The starting design is an 87-residue minibinder modelled against single-stranded DNA-binding protein, which coats and protects exposed DNA strands. Its first residues form a loop that runs along the target's Arg77–Lys80 strand, where the backbones of Phe6 and Ile8 hydrogen-bond with those of the target's Val79 and Arg77. Helix 1 follows, setting Trp13 against the target's Pro75–Arg77 and Phe19 and Tyr23 against its Val63, while Glu30 reaches the target's N-terminal Met1 and Ala2. Helix 2 places Val46, Asn51 and Leu52 around the target's Arg37 and neighboring strands. Helix 3 stays mostly clear of the target, with Glu65 its one substantial contact.

All statements about structure and binding here come from a prediction model, not from a laboratory measurement. Each step is compared with the template, the best design so far, and its substitutions are kept only if predicted binding improves.

Target sequence: MAQVKVTGKVNKVFGASNQGLSLVESYKSATGEDYTRTWTVWFAVSHNLAVDTEVTVTGQLSVKIEDFEDKTGKPGRKVKLDVNNAVVAETKPAVPADLPF

Starting design, the first template: GPDGYFYIPEPLWPFADRFEAAYRRIQAFEARTGRPLSERLSEALVDFPLNLVPAAQAGGRSPAEQRDLERRIRRLEAALAEDERAQ

In silico complex, binder last:
Amino acid sequence: MAQVKVTGKVNKVFGASNQGLSLVESYKSATGEDYTRTWTVWFAVSHNLAVDTEVTVTGQLSVKIEDFEDKTGKPGRKVKLDVNNAVVAETKPAVPADLPF
Amino acid sequence: GPDGYFYIPEPLWPFADRFEAAYRRIQAFEARTGRPLSERLSEALVDFPLNLVPAAQAGGRSPAEQRDLERRIRRLEAALAEDERAQ
Repeated sequence: MAQVKVTGKVNKVFGASNQGLSLVESYKSATGEDYTRTWTVWFAVSHNLAVDTEVTVTGQLSVKIEDFEDKTGKPGRKVKLDVNNAVVAETKPAVPADLPF
Repeated sequence: GPDGYFYIPEPLWPFADRFEAAYRRIQAFEARTGRPLSERLSEALVDFPLNLVPAAQAGGRSPAEQRDLERRIRRLEAALAEDERAQ
């Protein structure tokens, strides 16, 4: 099983028992363009991570690449990158908005 | 996407093929050896940007970006070959 470590900011929490989350990480390309990478992470049990928390997780990478045909008949390709059986390795608190006081 | 899928821009399709091939070789290696990936290989695996969706609305890739993608996929392939050789 491809054990991997990924770091990102919690963008969304989902699943019936809040066992899933979306991690987003940002980087700049060689030409200075902003990019994001998005991971779907599944925990065995529910978690209490909040949106905007920076977290590092370890888990098993699952890759699904699928061909499809769009509504105009044109071919396309899509990918799903999951990290399964995830364990939290590190957290940083969400970056709060500065309070004026 | 609505089901956790992200569209792969057409310029990345050849890289998606190479990434998927590397992933299948990793699965075969783990099944054969029972060994975890080296740190080098696991880092290279997650470093490759197949899931670039929000920022990828830009048009085709520049030559510098194309070279960067080629460098990243070659790093993944090299790390995998090294793990396979060490067994």

Step 1 is I8W, in the N-terminal loop. Ile8 pairs its backbone with that of the target's Arg77 and rests its side chain on Arg77, Lys78 and Val79. With tryptophan there, the modelled interface deteriorates, and the template stays as it is. Trp8 keeps every one of those contacts, but elsewhere Trp13 loses its backbone hydrogen bond to the target's Arg77 and Val46 leaves the target's Val6. The larger ring probably disturbs its surroundings more than it helps.

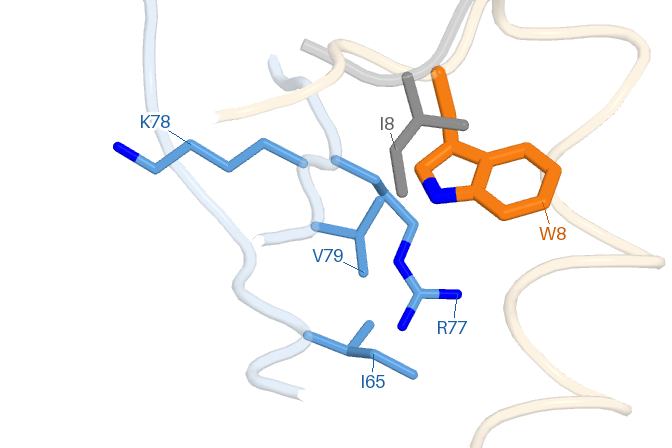
I8W beside the target's Arg77, Lys78 and Val79, with the old side chain in gray, the new one in orange and target residues in blue. The close-ups each come from a single predicted structure, whose polar contacts are dashed; a bond that most other predictions lack is treated as absent in the text.

Step 2 is F6Y, two residues earlier in the loop. Phe6 lies against the target's Thr38 and pairs its backbone with that of Val79. Predicted binding is unchanged, so Phe6 remains. Tyr6 holds both contacts and adds a hydrogen bond to Thr38; the contacts do not explain why this extra bond brings no predicted gain.

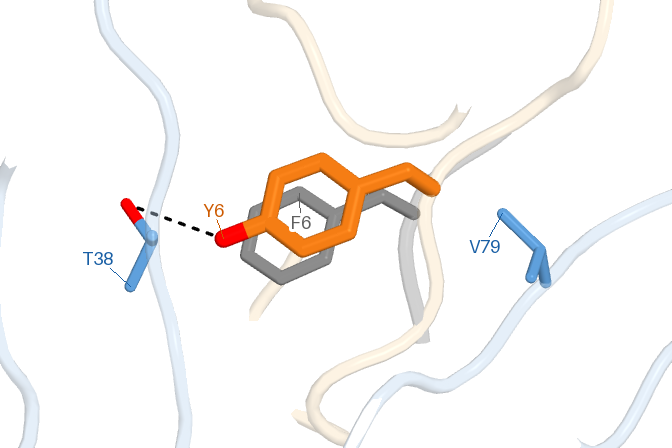
F6Y facing the target's Thr38 and Val79.

Step 3 is R61E, a charge reversal in the loop before helix 3, where Arg61 only grazes the target's Tyr35. The substitution leaves predicted binding level with the template, which is retained. Glu61 has no lasting contact with the target, and since Arg61 had little to lose, the neutral result is plausible.

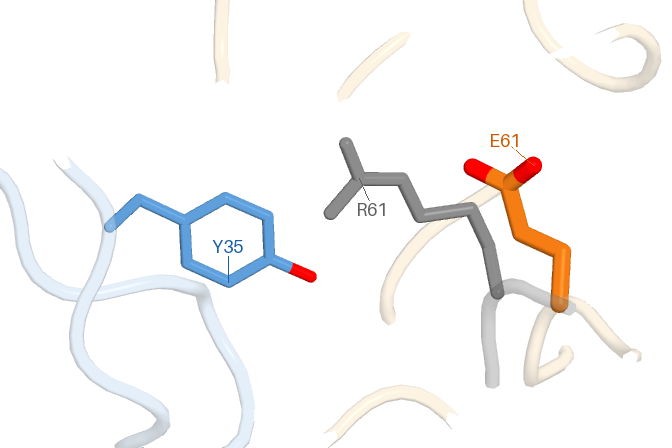
R61E near the target's Tyr35.

Step 4 combines E30D in helix 1 with V46A and L50F in helix 2. Glu30 hydrogen-bonds to the backbone of the target's Met1 and Ala2; Val46 sits against the target's Val4, Val6 and Trp39, and its backbone bonds to Arg37; Leu50 lightly brushes Ile65 and Val79. The trio is a poorer predicted binder and is dropped. Asp30 keeps only the bond to Met1, and Ala46 keeps its backbone bond but none of the side-chain packing. Phe50 gains Val63 and Leu81, yet nearby Asn51 loses its contacts with Thr38 and Leu81. Lost nonpolar contact at position 46 may contribute, though the three effects cannot be separated.

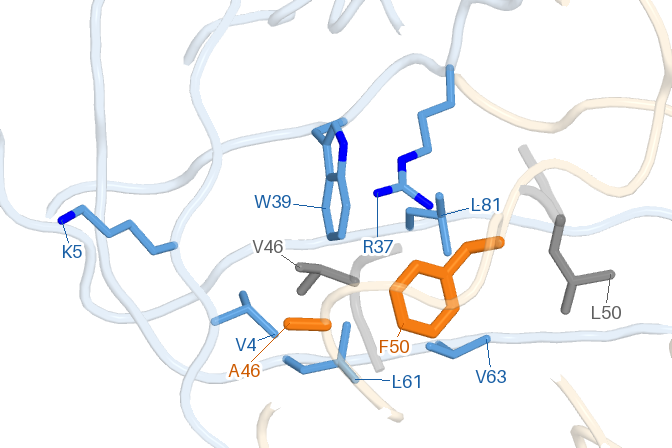
V46A and L50F among the target's Val4, Arg37, Trp39, Val63 and Leu81.

Step 5 is L52S, in helix 2. Leu52 nestles among the target's Tyr27, Tyr35 and Arg37. Predicted binding does not change, and leucine is kept. Ser52 gives up Tyr35 and Arg37 but hydrogen-bonds to Tyr27, while the binder's Pro54 moves onto Tyr35. The new polar contact perhaps offsets the lost nonpolar ones.

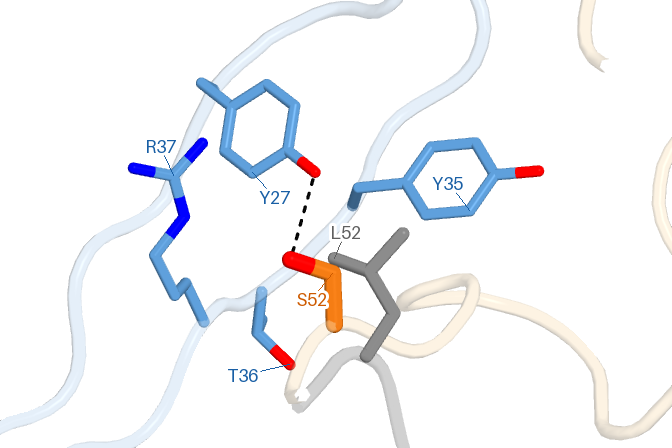
L52S by the target's Tyr27, Tyr35 and Arg37.

Step 6 is F19E, in the middle of helix 1, where Phe19 covers the target's Val63. The substituted design is predicted to bind more weakly, and the template holds. Glu19 makes only slight contact with Val63 and Ile65, the binder settles in a shifted pose, and Leu45 loses its hold on the target's Leu61. A charged side chain is likely a poor partner for this nonpolar patch.

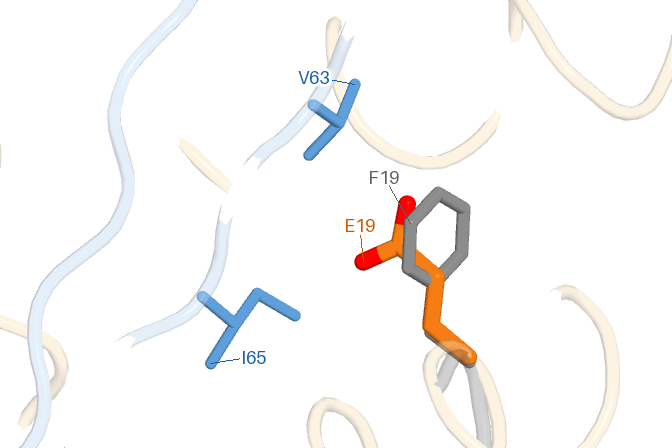
F19E at the target's Val63 and Ile65, with the old binder laid onto the new pose.

Step 7 joins E30Q in helix 1, L37H in the following loop and E65I in helix 3. Glu30 bonds to the backbone of the target's Met1 and Ala2, and Leu37 touches Ala2. Glu65 hydrogen-bonds to Ser29, Thr31 and Tyr35 but lies close to the target's like-charged Glu33. Predicted binding is about the same, and none of the three is adopted. Gln30 merely skims Met1, His37 contacts Met1, and Ile65 has no stable partner on the target. The pose also shifts, so the losses and gains cannot be assigned to single substitutions.

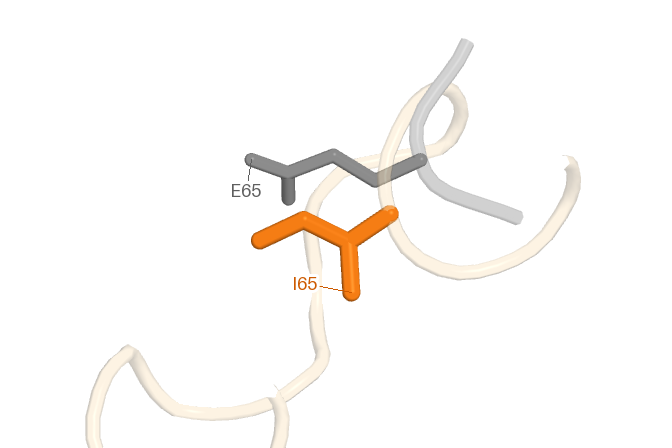
E65I, with the old binder laid onto the new pose and no target residue close enough to be drawn.

Step 8 brings together I26K in helix 1, F48R in helix 2 and S62E in the loop before helix 3. All three original residues sit at the margins, lightly touching the target's Ala2, Arg37 and Thr31 respectively. The result is a much poorer predicted binder, and the template is unaltered. None of the new side chains keeps a target contact, and the binder moves so that Tyr5 loses Glu66 and Val79. Such small original contacts do not explain so large a drop, and no single substitution can be blamed.

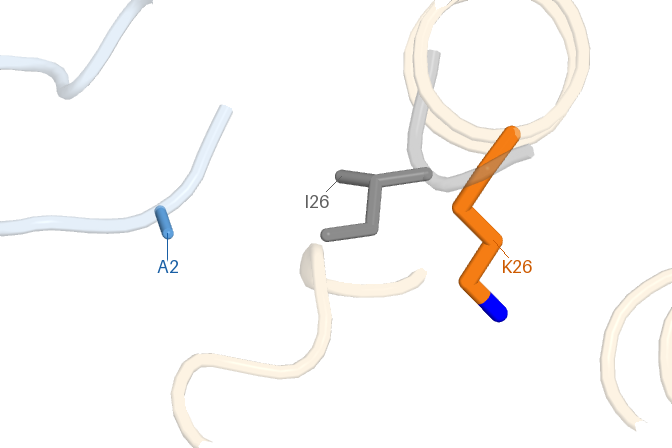
I26K near the target's Ala2.

Step 9 is Y23P, within helix 1. Tyr23 hydrogen-bonds through its side chain to the backbone of the target's Leu61 and lies against Val63. Predicted binding is greatly reduced, and tyrosine stays. Pro23 has no sustained contact with the target, and the pose shifts. Besides removing the aromatic ring and its hydroxyl, proline tends to break helices, which probably adds to the damage.

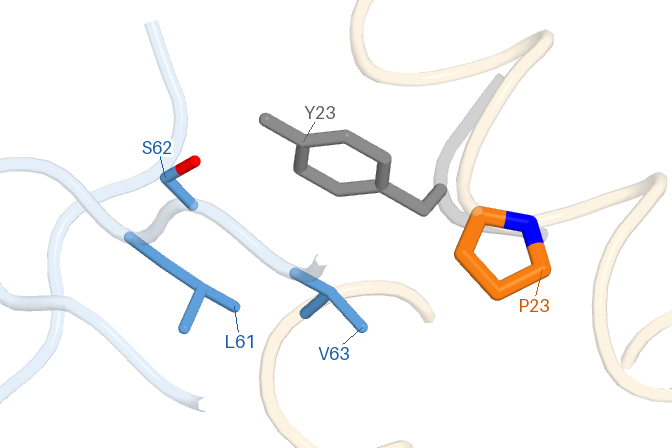
Y23P beside the target's Leu61, Ser62 and Val63.

Step 10 groups D3E and F6P in the N-terminal loop with I26L in helix 1. Asp3 grazes the target's Lys80, Phe6 contacts Thr38 and pairs with the backbone of Val79, and Ile26 brushes Ala2. The modelled interface is neither better nor worse, and the template continues. Pro6 retains the backbone pairing without the Thr38 contact, the backbone of Glu3 bonds to Thr38, and Leu26 touches nothing for long. In the shifted pose Tyr5 exchanges Glu66 for Thr38 and Thr40, so gains and losses may roughly balance.

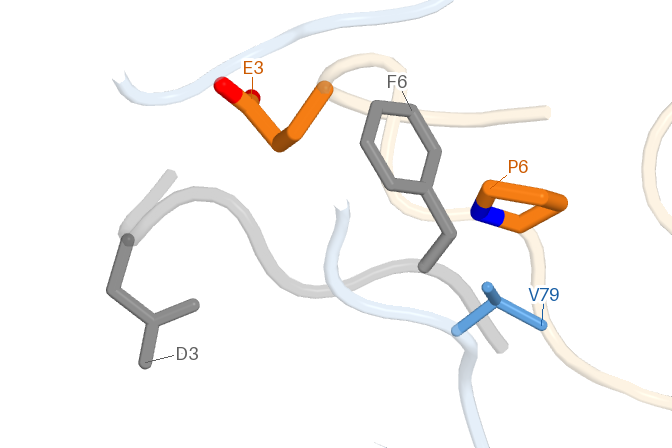
D3E and F6P near the target's Val79, with the old binder laid onto the new pose.

Step 11 is I26M alone, at the helix 1 position where isoleucine only skims the target's Ala2. Predicted binding is unchanged, and Ile26 is kept. Met26 rests more firmly on Ala2, but Val46 loses Val6. One nonpolar side chain replaces another, so a small effect is unsurprising.

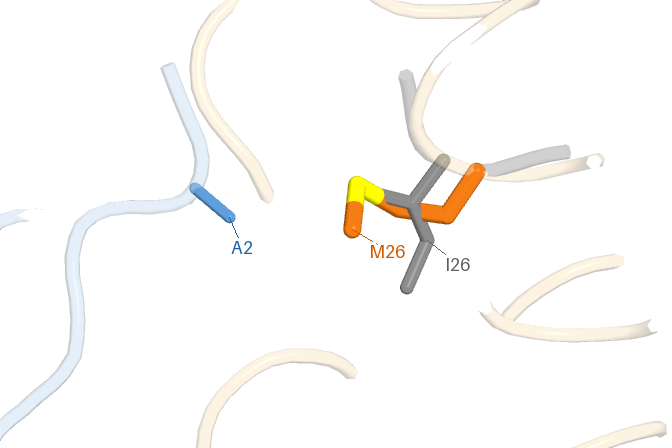
I26M at the target's Ala2.

Step 12 is P49I, in helix 2, where Pro49 makes passing contact with the target's Tyr27 and Arg37. This is a better predicted binder, and P49I is carried into the new template. Ile49 lies on the target's Val63 in a shifted pose, and Tyr23, Ile26 and Leu37 all gain contact with Met1. In exchange, Tyr5 leaves Val79, and the side chains of Tyr23 and Glu30 lose their bonds to the backbone of Leu61 and Ala2. The added nonpolar contact at Val63 is a likely part of the gain.

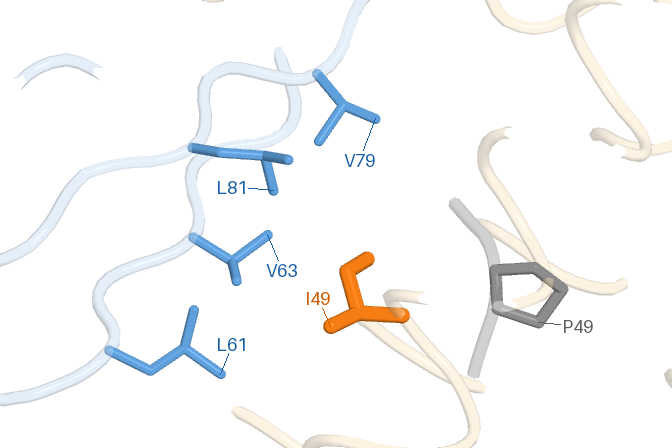
P49I near the target's Leu61, Val63, Val79 and Leu81, with the old binder laid onto the new pose.

Step 13 is Y7I, in the N-terminal loop, where Tyr7 packs against the target's Phe68. Predicted binding stays level, so the template keeps tyrosine. Ile7 still covers Phe68, which suggests that nonpolar contact matters more here than an aromatic ring.

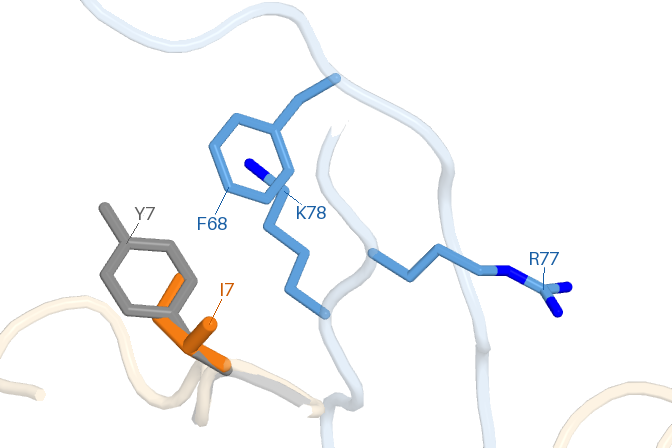
Y7I by the target's Phe68, Arg77 and Lys78.

Step 14 consists of P2S in the loop and W13D and F19L in helix 1. Pro2 has no steady partner on the target. Trp13 covers Pro75, Gly76 and Arg77 and bonds to Arg77 through its backbone, while Phe19 spans Val63 and Ile65. The combination is predicted to bind more weakly and is set aside. Asp13 just grazes Arg77 despite the opposite charge, Leu19 keeps Ile65 but not Val63, and Ser2 adds only a slight touch on Thr38. Losing the broad tryptophan surface is a plausible cause, but the substitutions are not tested apart.

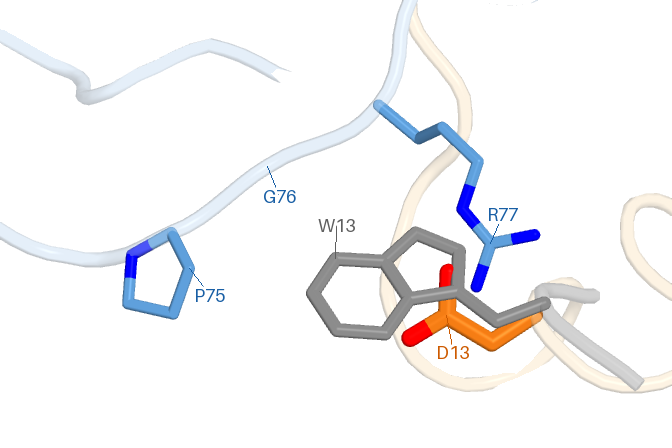
W13D at the target's Pro75, Gly76 and Arg77.

Step 15 pairs G4I and F6Q in the loop with A16L in helix 1. Gly4 and Phe6 hydrogen-bond through their backbones with those of the target's Leu81 and Val79, Phe6 also packs on Val79, and Ala16 lightly meets Ile65 and Arg77. The modelled interface improves, and all three substitutions enter the template. Ile4 gives up the Leu81 pairing and lies along Lys80; Gln6 keeps both Val79 contacts; Leu16 reaches Ile65, Arg77 and Val79. Pro2 gains Asn11 and Val24, although Ile8 loses Arg77 and Lys78. Leu16's larger nonpolar surface may help, but the credit belongs to the group.

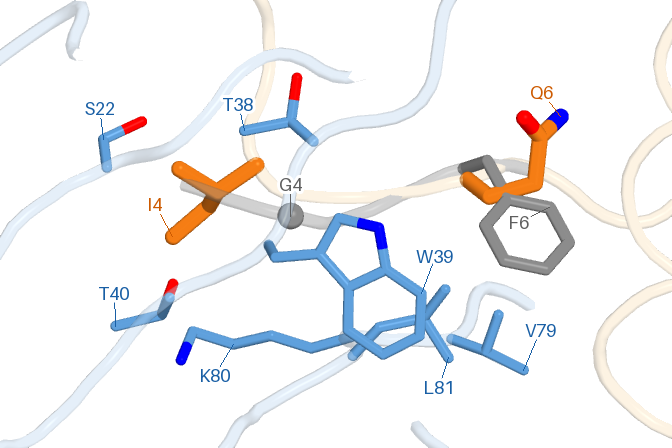
G4I and F6Q along the target's Thr38, Val79, Lys80 and Leu81.

Step 16 unites Q6N in the loop, I26M in helix 1 and L50Y in helix 2. Gln6 is paired with Val79, Ile26 touches the target's Met1, and Leu50 packs on Trp39 while its backbone bonds to Arg37. Predicted binding is reduced, and the template is unchanged. Asn6 adds side-chain bonds to the backbone of Thr38 and Val79, and Tyr50 gains one to the backbone of Lys5. Met26, however, loses its hold on the target, and Leu37 leaves Met1 and Ala2. Weaker nonpolar cover of the target's N-terminus may outweigh the new polar bonds.

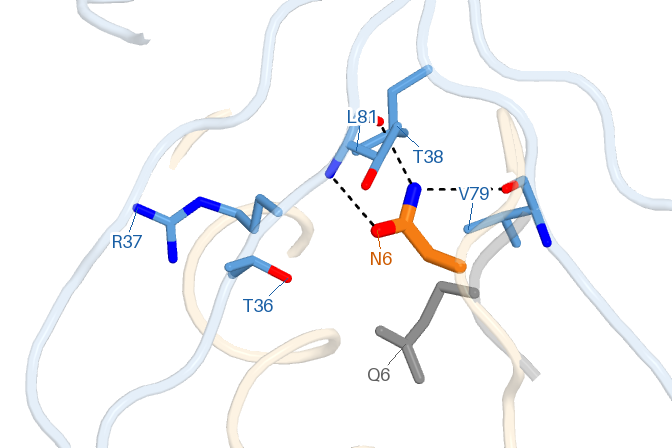
Q6N near the target's Arg37, Thr38, Val79 and Leu81.

Step 17 sets I4N in the loop alongside E20V and E30V in helix 1. Ile4 rests on the target's Lys80, Glu20 contacts Ile65 and forms a salt bridge with Arg77, and Glu30 bonds to the backbone of Met1. Predicted binding is essentially the same, and the template remains. Asn4 bonds to Ser22 and Thr40, Val20 keeps Ile65 without the salt bridge, and Val30 has no lasting contact. The new polar bonds perhaps compensate for those lost.

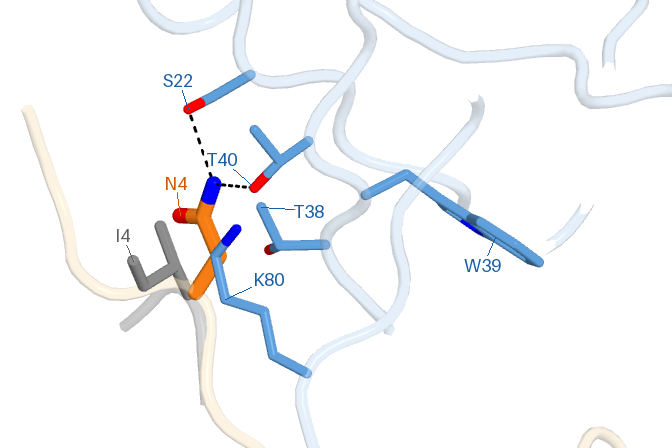
I4N among the target's Ser22, Thr38, Thr40 and Lys80.

Step 18 is Q27M, in helix 1, where Gln27 barely meets the target's Met1. Predicted binding does not move, and glutamine stays. Met27 makes the same faint contact, so the exchange has little to act on.

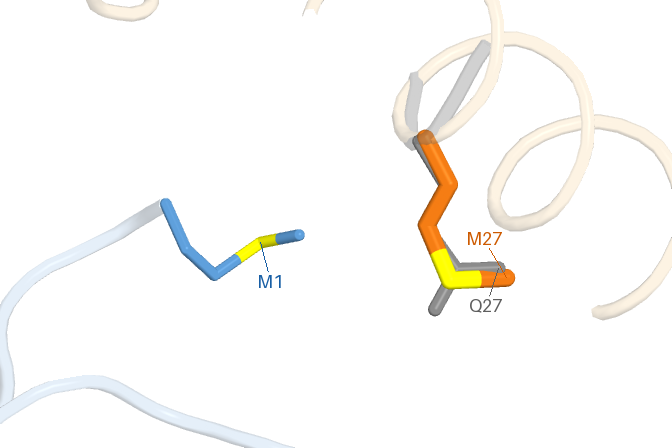
Q27M near the target's Met1.

Step 19 places F6 back in the loop as Q6F, with L12N in helix 1 and P54E in helix 2. Gln6 pairs with and packs on Val79, Leu12 has no steady target contact, and Pro54 sits on Tyr27 and Tyr35. Predicted binding is again unchanged, and the template is kept. Phe6 retains the backbone pairing and moves onto Arg37 and Leu81; Glu54 holds both tyrosines and bonds to the backbone of Ala30. Against this, Leu45 loses Ala2 and the backbone of Leu50 loses Arg37, a possible offset.

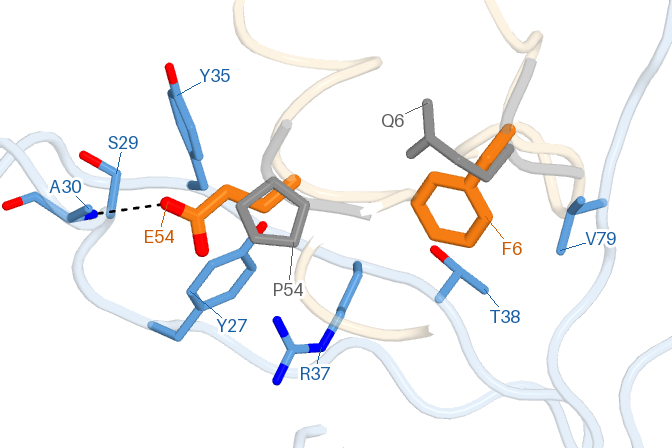
Q6F and P54E near the target's Tyr27, Ala30, Tyr35, Arg37 and Val79.

The best design overall is therefore the template from step 15, which carries P49I, G4I, F6Q and A16L. It is a far better predicted binder than the starting design.

Final design: GPDIYQYIPEPLWPFLDRFEAAYRRIQAFEARTGRPLSERLSEALVDFILNLVPAAQAGGRSPAEQRDLERRIRRLEAALAEDERAQ

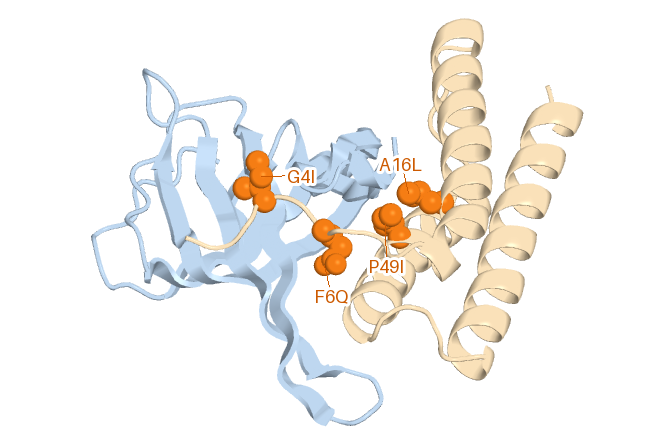
The whole final complex, with the target in pale blue, the binder in pale orange and the side chains that differ from the start as orange spheres.

For this target, the predictions favor a binder with a nonpolar core along helices 1 and 2. At position 19, phenylalanine suits the target's Val63 and Ile65: glutamate alone is unfavorable, and leucine appears only in a weaker combination. Tyrosine at 23 supplies both ring and hydroxyl, and proline there is strongly disfavored. Isoleucine at 49 has the clearest support, since it improves the prediction by itself. Leucine at 16 is promising but arrives with two other changes. Tryptophan at 13 and valine at 46 look worth keeping, though their replacements were tried only in company.

In the loop, the backbone pairing of residues 6 and 8 with the target's Val79 and Arg77 persists throughout. Position 6 accepts varied side chains, while position 8 favors isoleucine over bulky tryptophan. Position 7 appears to need only a nonpolar side chain, tyrosine or isoleucine, over Phe68.

The target's Arg77 offers a partner for acids at 17 and 20, but the Glu20 salt bridge may be dispensable, as may Glu30's bond to Met1. Changes at the rim, such as those at 27 and 61, matter little singly. Above all, the predictions advise against charge facing Val63 and Ile65, proline within helix 1, and trading broad nonpolar contact for isolated polar bonds without checking the whole interface.